# Mutating a minibinder against a Mesorhizobium GNAT protein

The target is a YitH/HolE acetyltransferase (GNAT) domain-containing protein from an unclassified Mesorhizobium.

Target sequence: MDRSATSEILAYDRQCFPAPREAFLRAWLQPPRIAMMSTGSTGLAGYGVARRCREGFKIGPLFADDMETALALMAELTGRTAGEALHIDVPATQIGFTAVLQAVGMVPGFTTTRMYRGGKPGNVPSKVFGITTLELG

Starting binder: MITLKELLEKGDNVLIFPPSNPKYEGMADLFYDGELYRLLKKNGKVKIKQVEIDDIDDYDEEDFEEIPF

All structures and binding outcomes here are computational predictions, and none has been measured.

## 1. What does F31L+I56T do to the starting binder?

Result: The pair is computed to be strongly unfavorable. In the parent sequence, strand residue F31 rests against target A23, F24 and A27, and loop residue I56 against target W28 and T133. With both side chains shrunk, the binder has no reliable predicted placement. Lost hydrophobic packing is a likely cause, though neither mutation can be singled out.

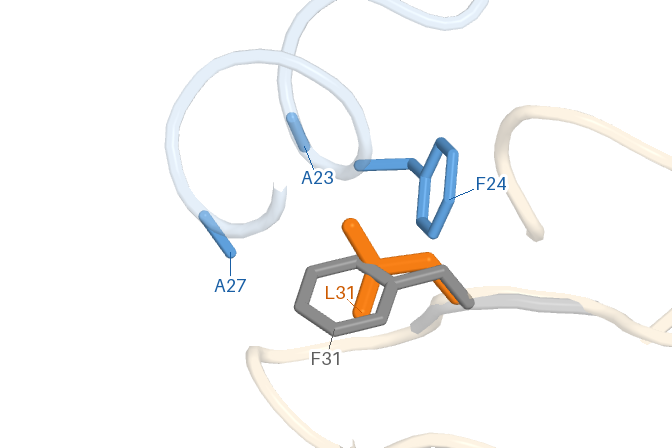
F31L overlaid on the parent pose, with the old side chain gray, the new one orange and target A23, F24 and A27 blue. Each close-up shows one of several predicted models, with close polar atoms joined by dashes; some don't hold up in repeat predictions, and the text doesn't count them.

## 2. Does the longer acid in D12E matter?

Result: D12E outperforms in silico and joins the parent sequence. Binder loop residue D12 hydrogen-bonds to the backbone of target A23 and F24. Glutamate keeps those bonds and also reaches the backbone of target E22, which may outweigh the loss of binder F31's contact with target A27.

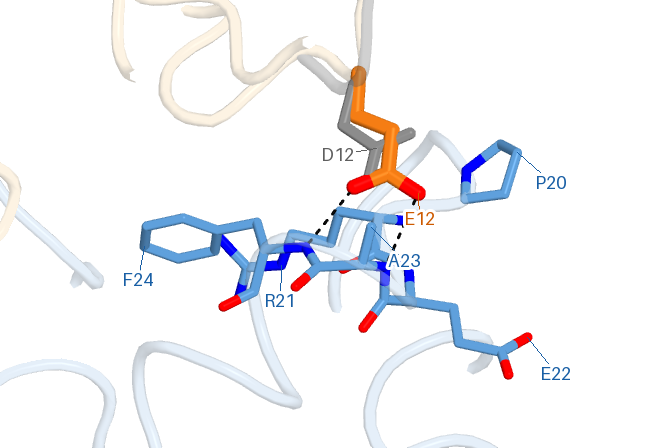
D12E beside target P20 through F24.

## 3. How does D29A+Y59N fare?

Result: The calculation heavily disfavors it, so the parent sequence stands. Binder D29, on the strand, has no stable target partner, while loop residue Y59 lies against target L134. The variant cannot be placed with confidence, so its contacts cannot tell us which mutation is responsible.

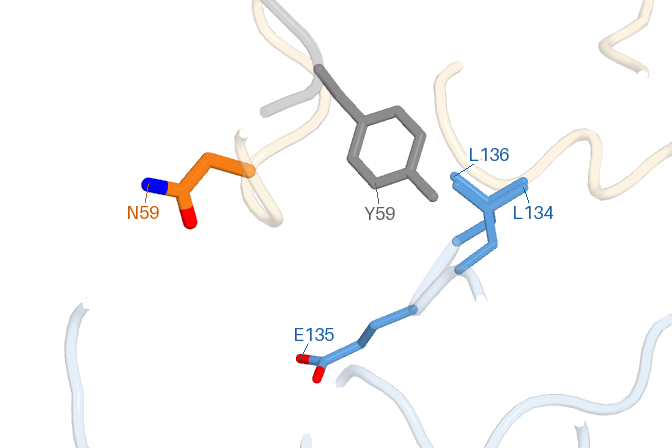
Y59N overlaid on the parent pose, near target L134, E135 and L136.

## 4. What happens with F31L+I56R?

Result: It underperforms badly in silico and is dropped. The binder gives up an aromatic ring against target A23 and F24, and puts a positive charge where I56 meets target W28, R51 and T133. Either could plausibly explain why no dependable pose emerges.

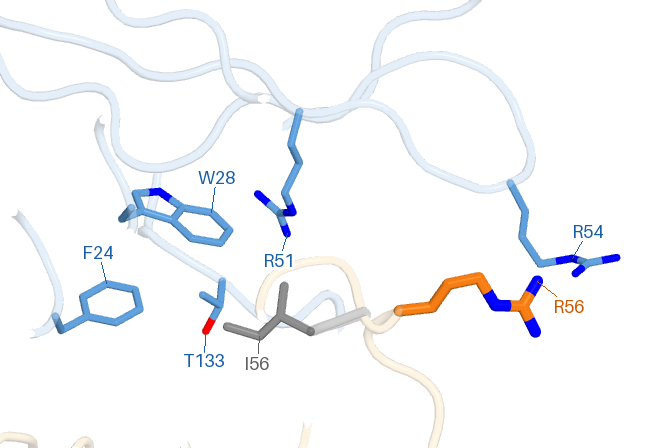
I56R overlaid on the parent pose, near target W28, R51 and T133.

## 5. What about F31L+Y59F?

Result: This pair is computed to be highly unfavorable and is discarded. The binding mode again becomes uncertain. Y59F removes only a hydroxyl from the ring beside target L134, so suspicion falls on losing the ring at binder position 31, although F31L is never tested alone.

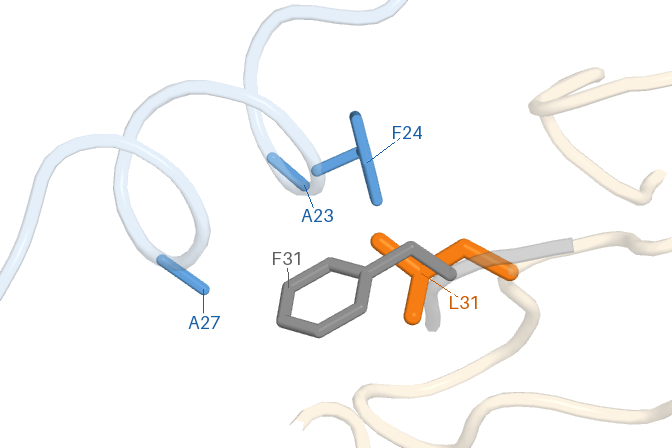
F31L with target A23, F24 and A27.

## 6. How does the binder respond to P19L+I56R?

Result: The variant is strongly disfavored by the calculation and is not kept. Binder loop residue P19 sits against target L136, whereas leucine only grazes target M115 in a shifted pose. Binder R56 still reaches target W28 and T133 but lies near target R51, suggesting charge repulsion. New contacts elsewhere, including binder R38 with target E135, do not compensate.

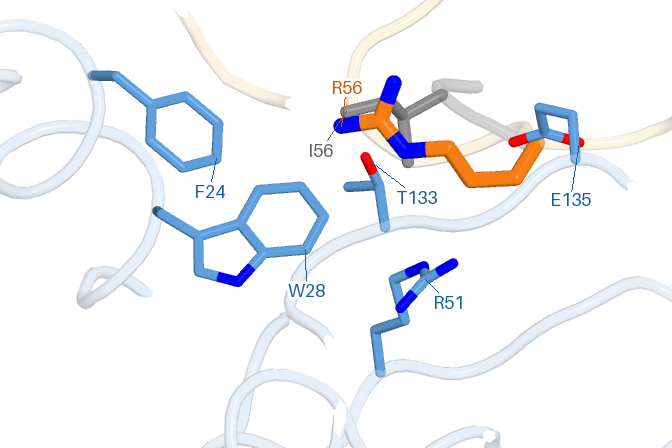
I56R among target F24, W28, R51, T133 and E135.

## 7. What does trimming a ring with Y59A do?

Result: It is computed to be roughly neutral, and the parent sequence keeps Y59. The pose shifts, and packing against target L134 gives way to a faint touch on L136. This ring appears dispensable, which strengthens the suspicion about F31L in round 5.

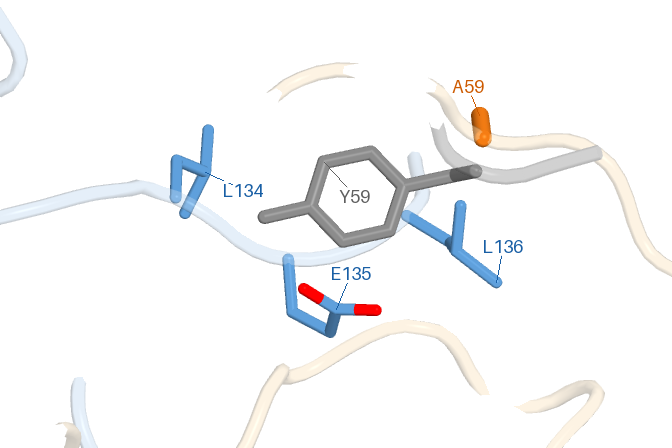
Y59A near target L134, E135 and L136.

## 8. Does N21D+I56L make a difference?

Result: It underperforms in silico and is set aside. Binder loop position 21 has no lasting contact in either form. At position 56, leucine keeps target W28 but loses R51 and T133, while the pose shifts and binder D57 meets target C53 and R54. Isoleucine's branching may matter, though N21D could also contribute.

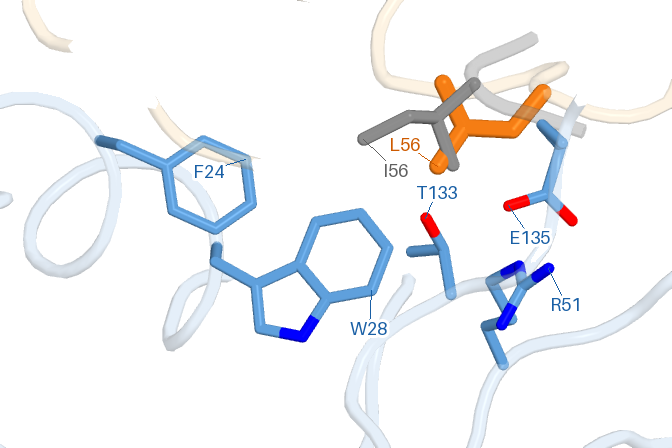
I56L with target F24, W28, R51, T133 and E135.

## 9. What is the effect of F31M?

Result: F31M is computed to be very unfavorable, so F31 stays. Methionine retains the contact with target A23 but loses F24, and gains elsewhere do not offset the change. This single mutation suggests that a flexible hydrophobic chain cannot replace a flat ring against target F24.

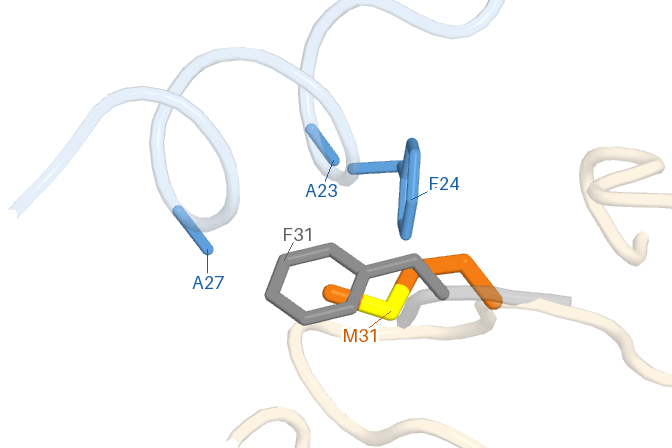
F31M facing target A23, F24 and A27.

## 10. Where does P19V+Y24V lead?

Result: The calculation disfavors the pair, leaving the parent sequence unchanged. In the binder loop, P19 leans on target L136 and Y24 just brushes it. Neither valine holds a steady contact, which may cost more than binder Y59 gains from a new hydrogen bond to the target L134 backbone.

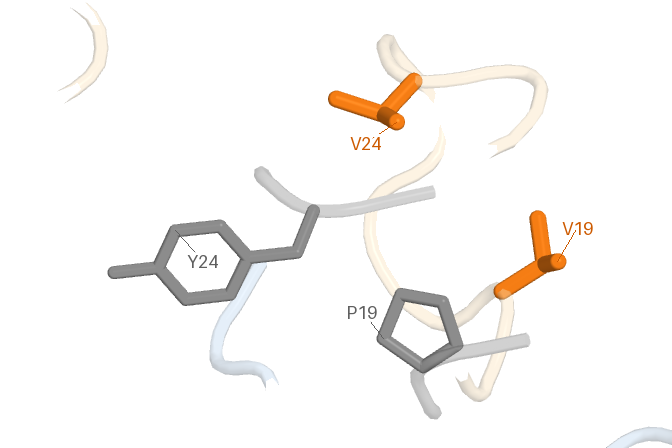
P19V+Y24V with the old binder overlaid on the new pose and no target residue close enough to draw.

## 11. How does E12K+D29E compare?

Result: It underperforms by a wide margin in silico and is rejected. No trustworthy pose remains. Binder E12 probably accepts hydrogen bonds from the backbone NH groups of target E22, A23 and F24, which a lysine side chain cannot do. Binder D29 has no steady contact to lose, but its mutation cannot be cleared of blame.

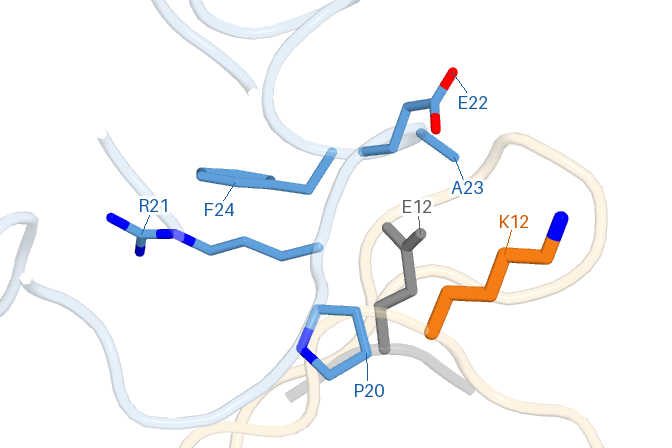
E12K overlaid on the parent pose, beside target P20 through F24.

## 12. What happens with the uncharged E12M?

Result: E12M is sharply disfavored by the calculation, and E12 remains. This mutation alone leaves the binder without a convincing placement. Methionine has similar reach but no carboxylate, supporting the idea that an acid caps the start of the target helix at E22 to F24.

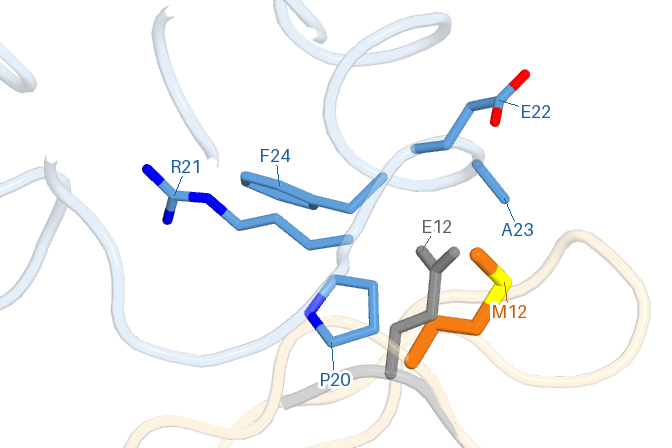
E12M overlaid on the parent pose, beside target P20 through F24.

## 13. What does N13Q+F31Y change?

Result: The pair is computed to be favorable, and both mutations enter the parent sequence. Binder loop residue N13 only skims target F17 and R21, while the longer glutamine settles against target F17. Binder Y31 preserves the ring's contacts with target A23 and F24. The credit cannot be divided between them.

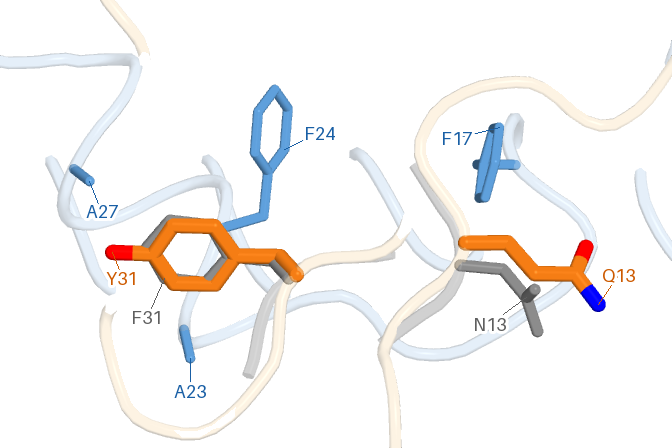
N13Q+F31Y with target F17, A23, F24 and A27.

## 14. How does L15S+F69E perform?

Result: It outperforms in silico and becomes the parent sequence. Binder loop position 15 trades leucine's contact with target T133 for serine's with L134. Position 69, at the binder's tail, has no stable partner before or after. These contacts do not clearly explain the gain.

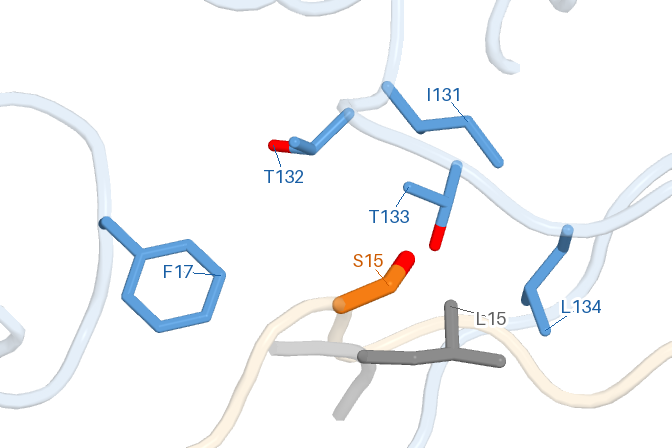
L15S near target F17 and I131 through L134.

## 15. What does a ring do in I56Y?

Result: I56Y is disfavored by the calculation and is not adopted. Tyrosine keeps target W28 but loses T133. The pose shifts, separating binder F17 from target I131 and moving binder D57's salt bridge from target R51 to R54. The ring may fit poorly in isoleucine's space.

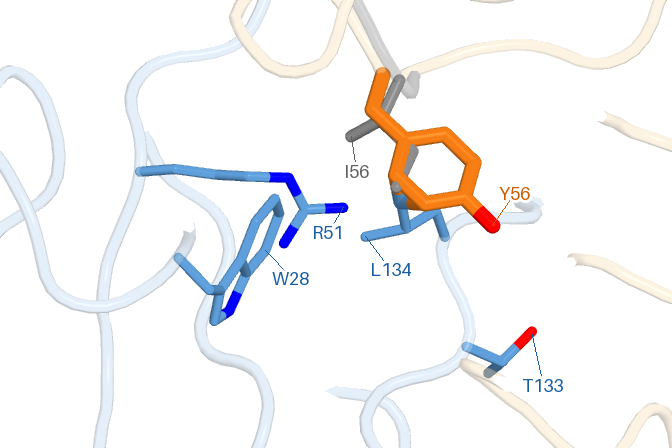
I56Y among target W28, R51, T133 and L134.

## 16. And what about I56K?

Result: Lysine underperforms in silico, so I56 stays. The side chain leaves target W28 and T133 for R52, C53 and R54. In the shifted pose, binder I53 loses target F24, and binder D57 loses its salt bridge to target R51. A charged chain seems ill suited to isoleucine's packing role.

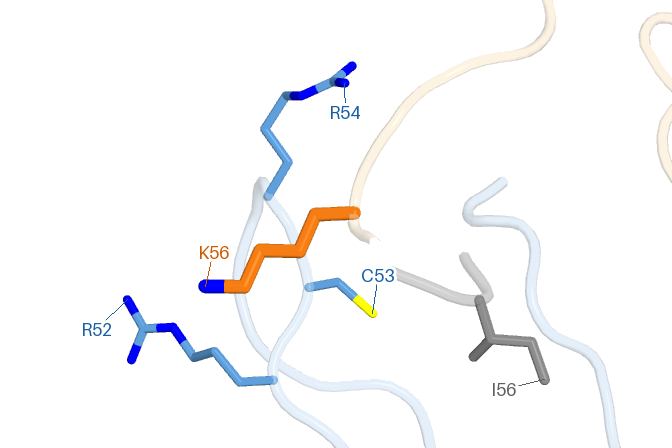
I56K with the old binder overlaid on the new pose, near target R52, C53 and R54.

## 17. What follows from F17T+Y31I?

Result: The pair is computed to be severely unfavorable and is dropped. Binder loop residue F17 contacts target R114 and I131, while Y31 covers target A23, F24 and A27. Without both rings, no credible pose is found. That fits an aromatic preference at position 31 but leaves F17T's share unknown.

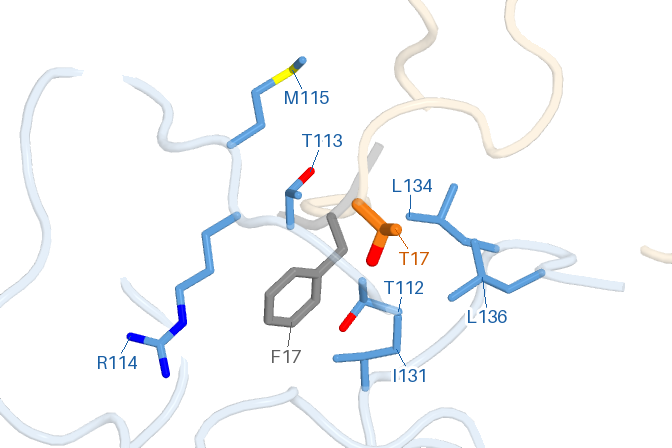
F17T overlaid on the parent pose, near target R114, M115 and I131.

## 18. Does reverting with E12D matter now?

Result: The calculation finds little difference, and E12 is retained. Aspartate loses the hydrogen bond to the target E22 backbone but keeps those to A23 and F24. Binder S15 and F17 gain hydrogen bonds to target G137, which may explain why glutamate's advantage from round 2 does not recur.

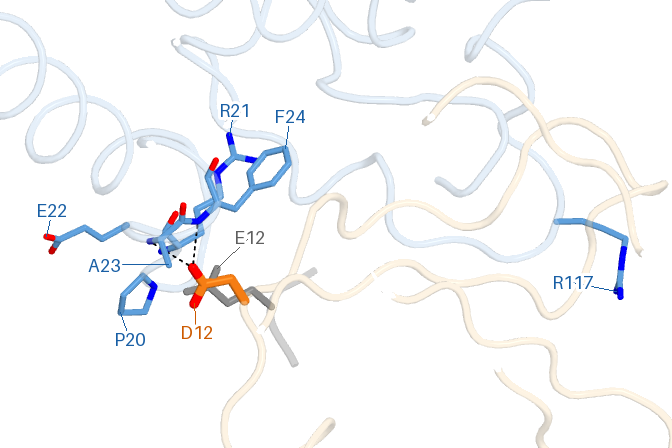
E12D beside target P20 through F24 and R117.

## 19. What is the effect of S15D+D58T?

Result: It performs about level with the parent sequence in silico and is not carried forward. Binder D15 exchanges packing against target L134 for several glancing contacts. Loop residue T58 gives up aspartate's salt bridge to target R54, so that bridge seems nonessential, unless the two mutations offset each other.

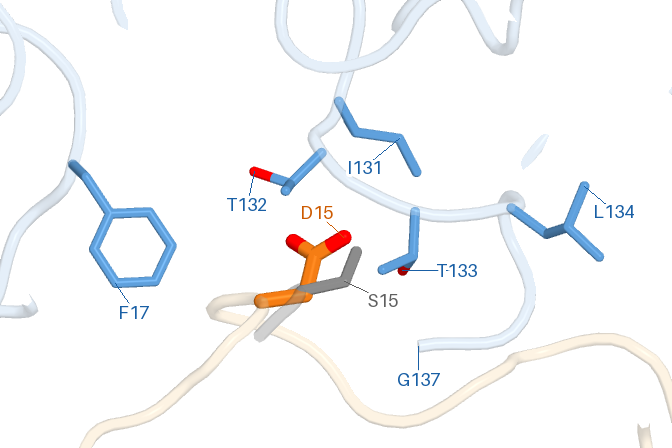
S15D near target F17, I131 through L134 and G137.

## What does this target want from a binder?

The best design comes from round 14. It carries D12E+N13Q+L15S+F31Y+F69E, far outperforms the start in silico and has a confidently predicted interface.

Final binder: MITLKELLEKGEQVSIFPPSNPKYEGMADLYYDGELYRLLKKNGKVKIKQVEIDDIDDYDEEDFEEIPE

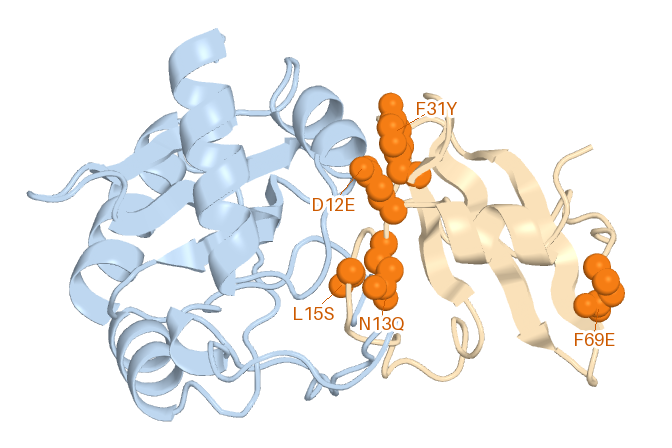
The final complex, with the target pale blue, the binder pale orange and side chains that differ from the start as orange spheres.

The predictions favor three anchors on the binder. Position 12 needs an acid to hydrogen-bond with the backbone at the start of the target's E22 to F24 stretch, with glutamate matching or beating aspartate. Position 31 needs an aromatic ring, phenylalanine or tyrosine, against target A23 and F24. Position 56 does best as isoleucine, spanning target W28 and T133.

Around these, the favored model places binder Q13 against target F17, S15 against target L134, and binder F17 against target R114 and I131. Binder I53 covers target F24, A27 and W28, while binder D54 and D57 pair with target R33 and R51, though these three positions are never mutated. Binder Y59 and D58 look more negotiable.

The predictions argue against removing the acid at position 12, putting an aliphatic chain at 31, or introducing a positive charge or bulky ring at 56.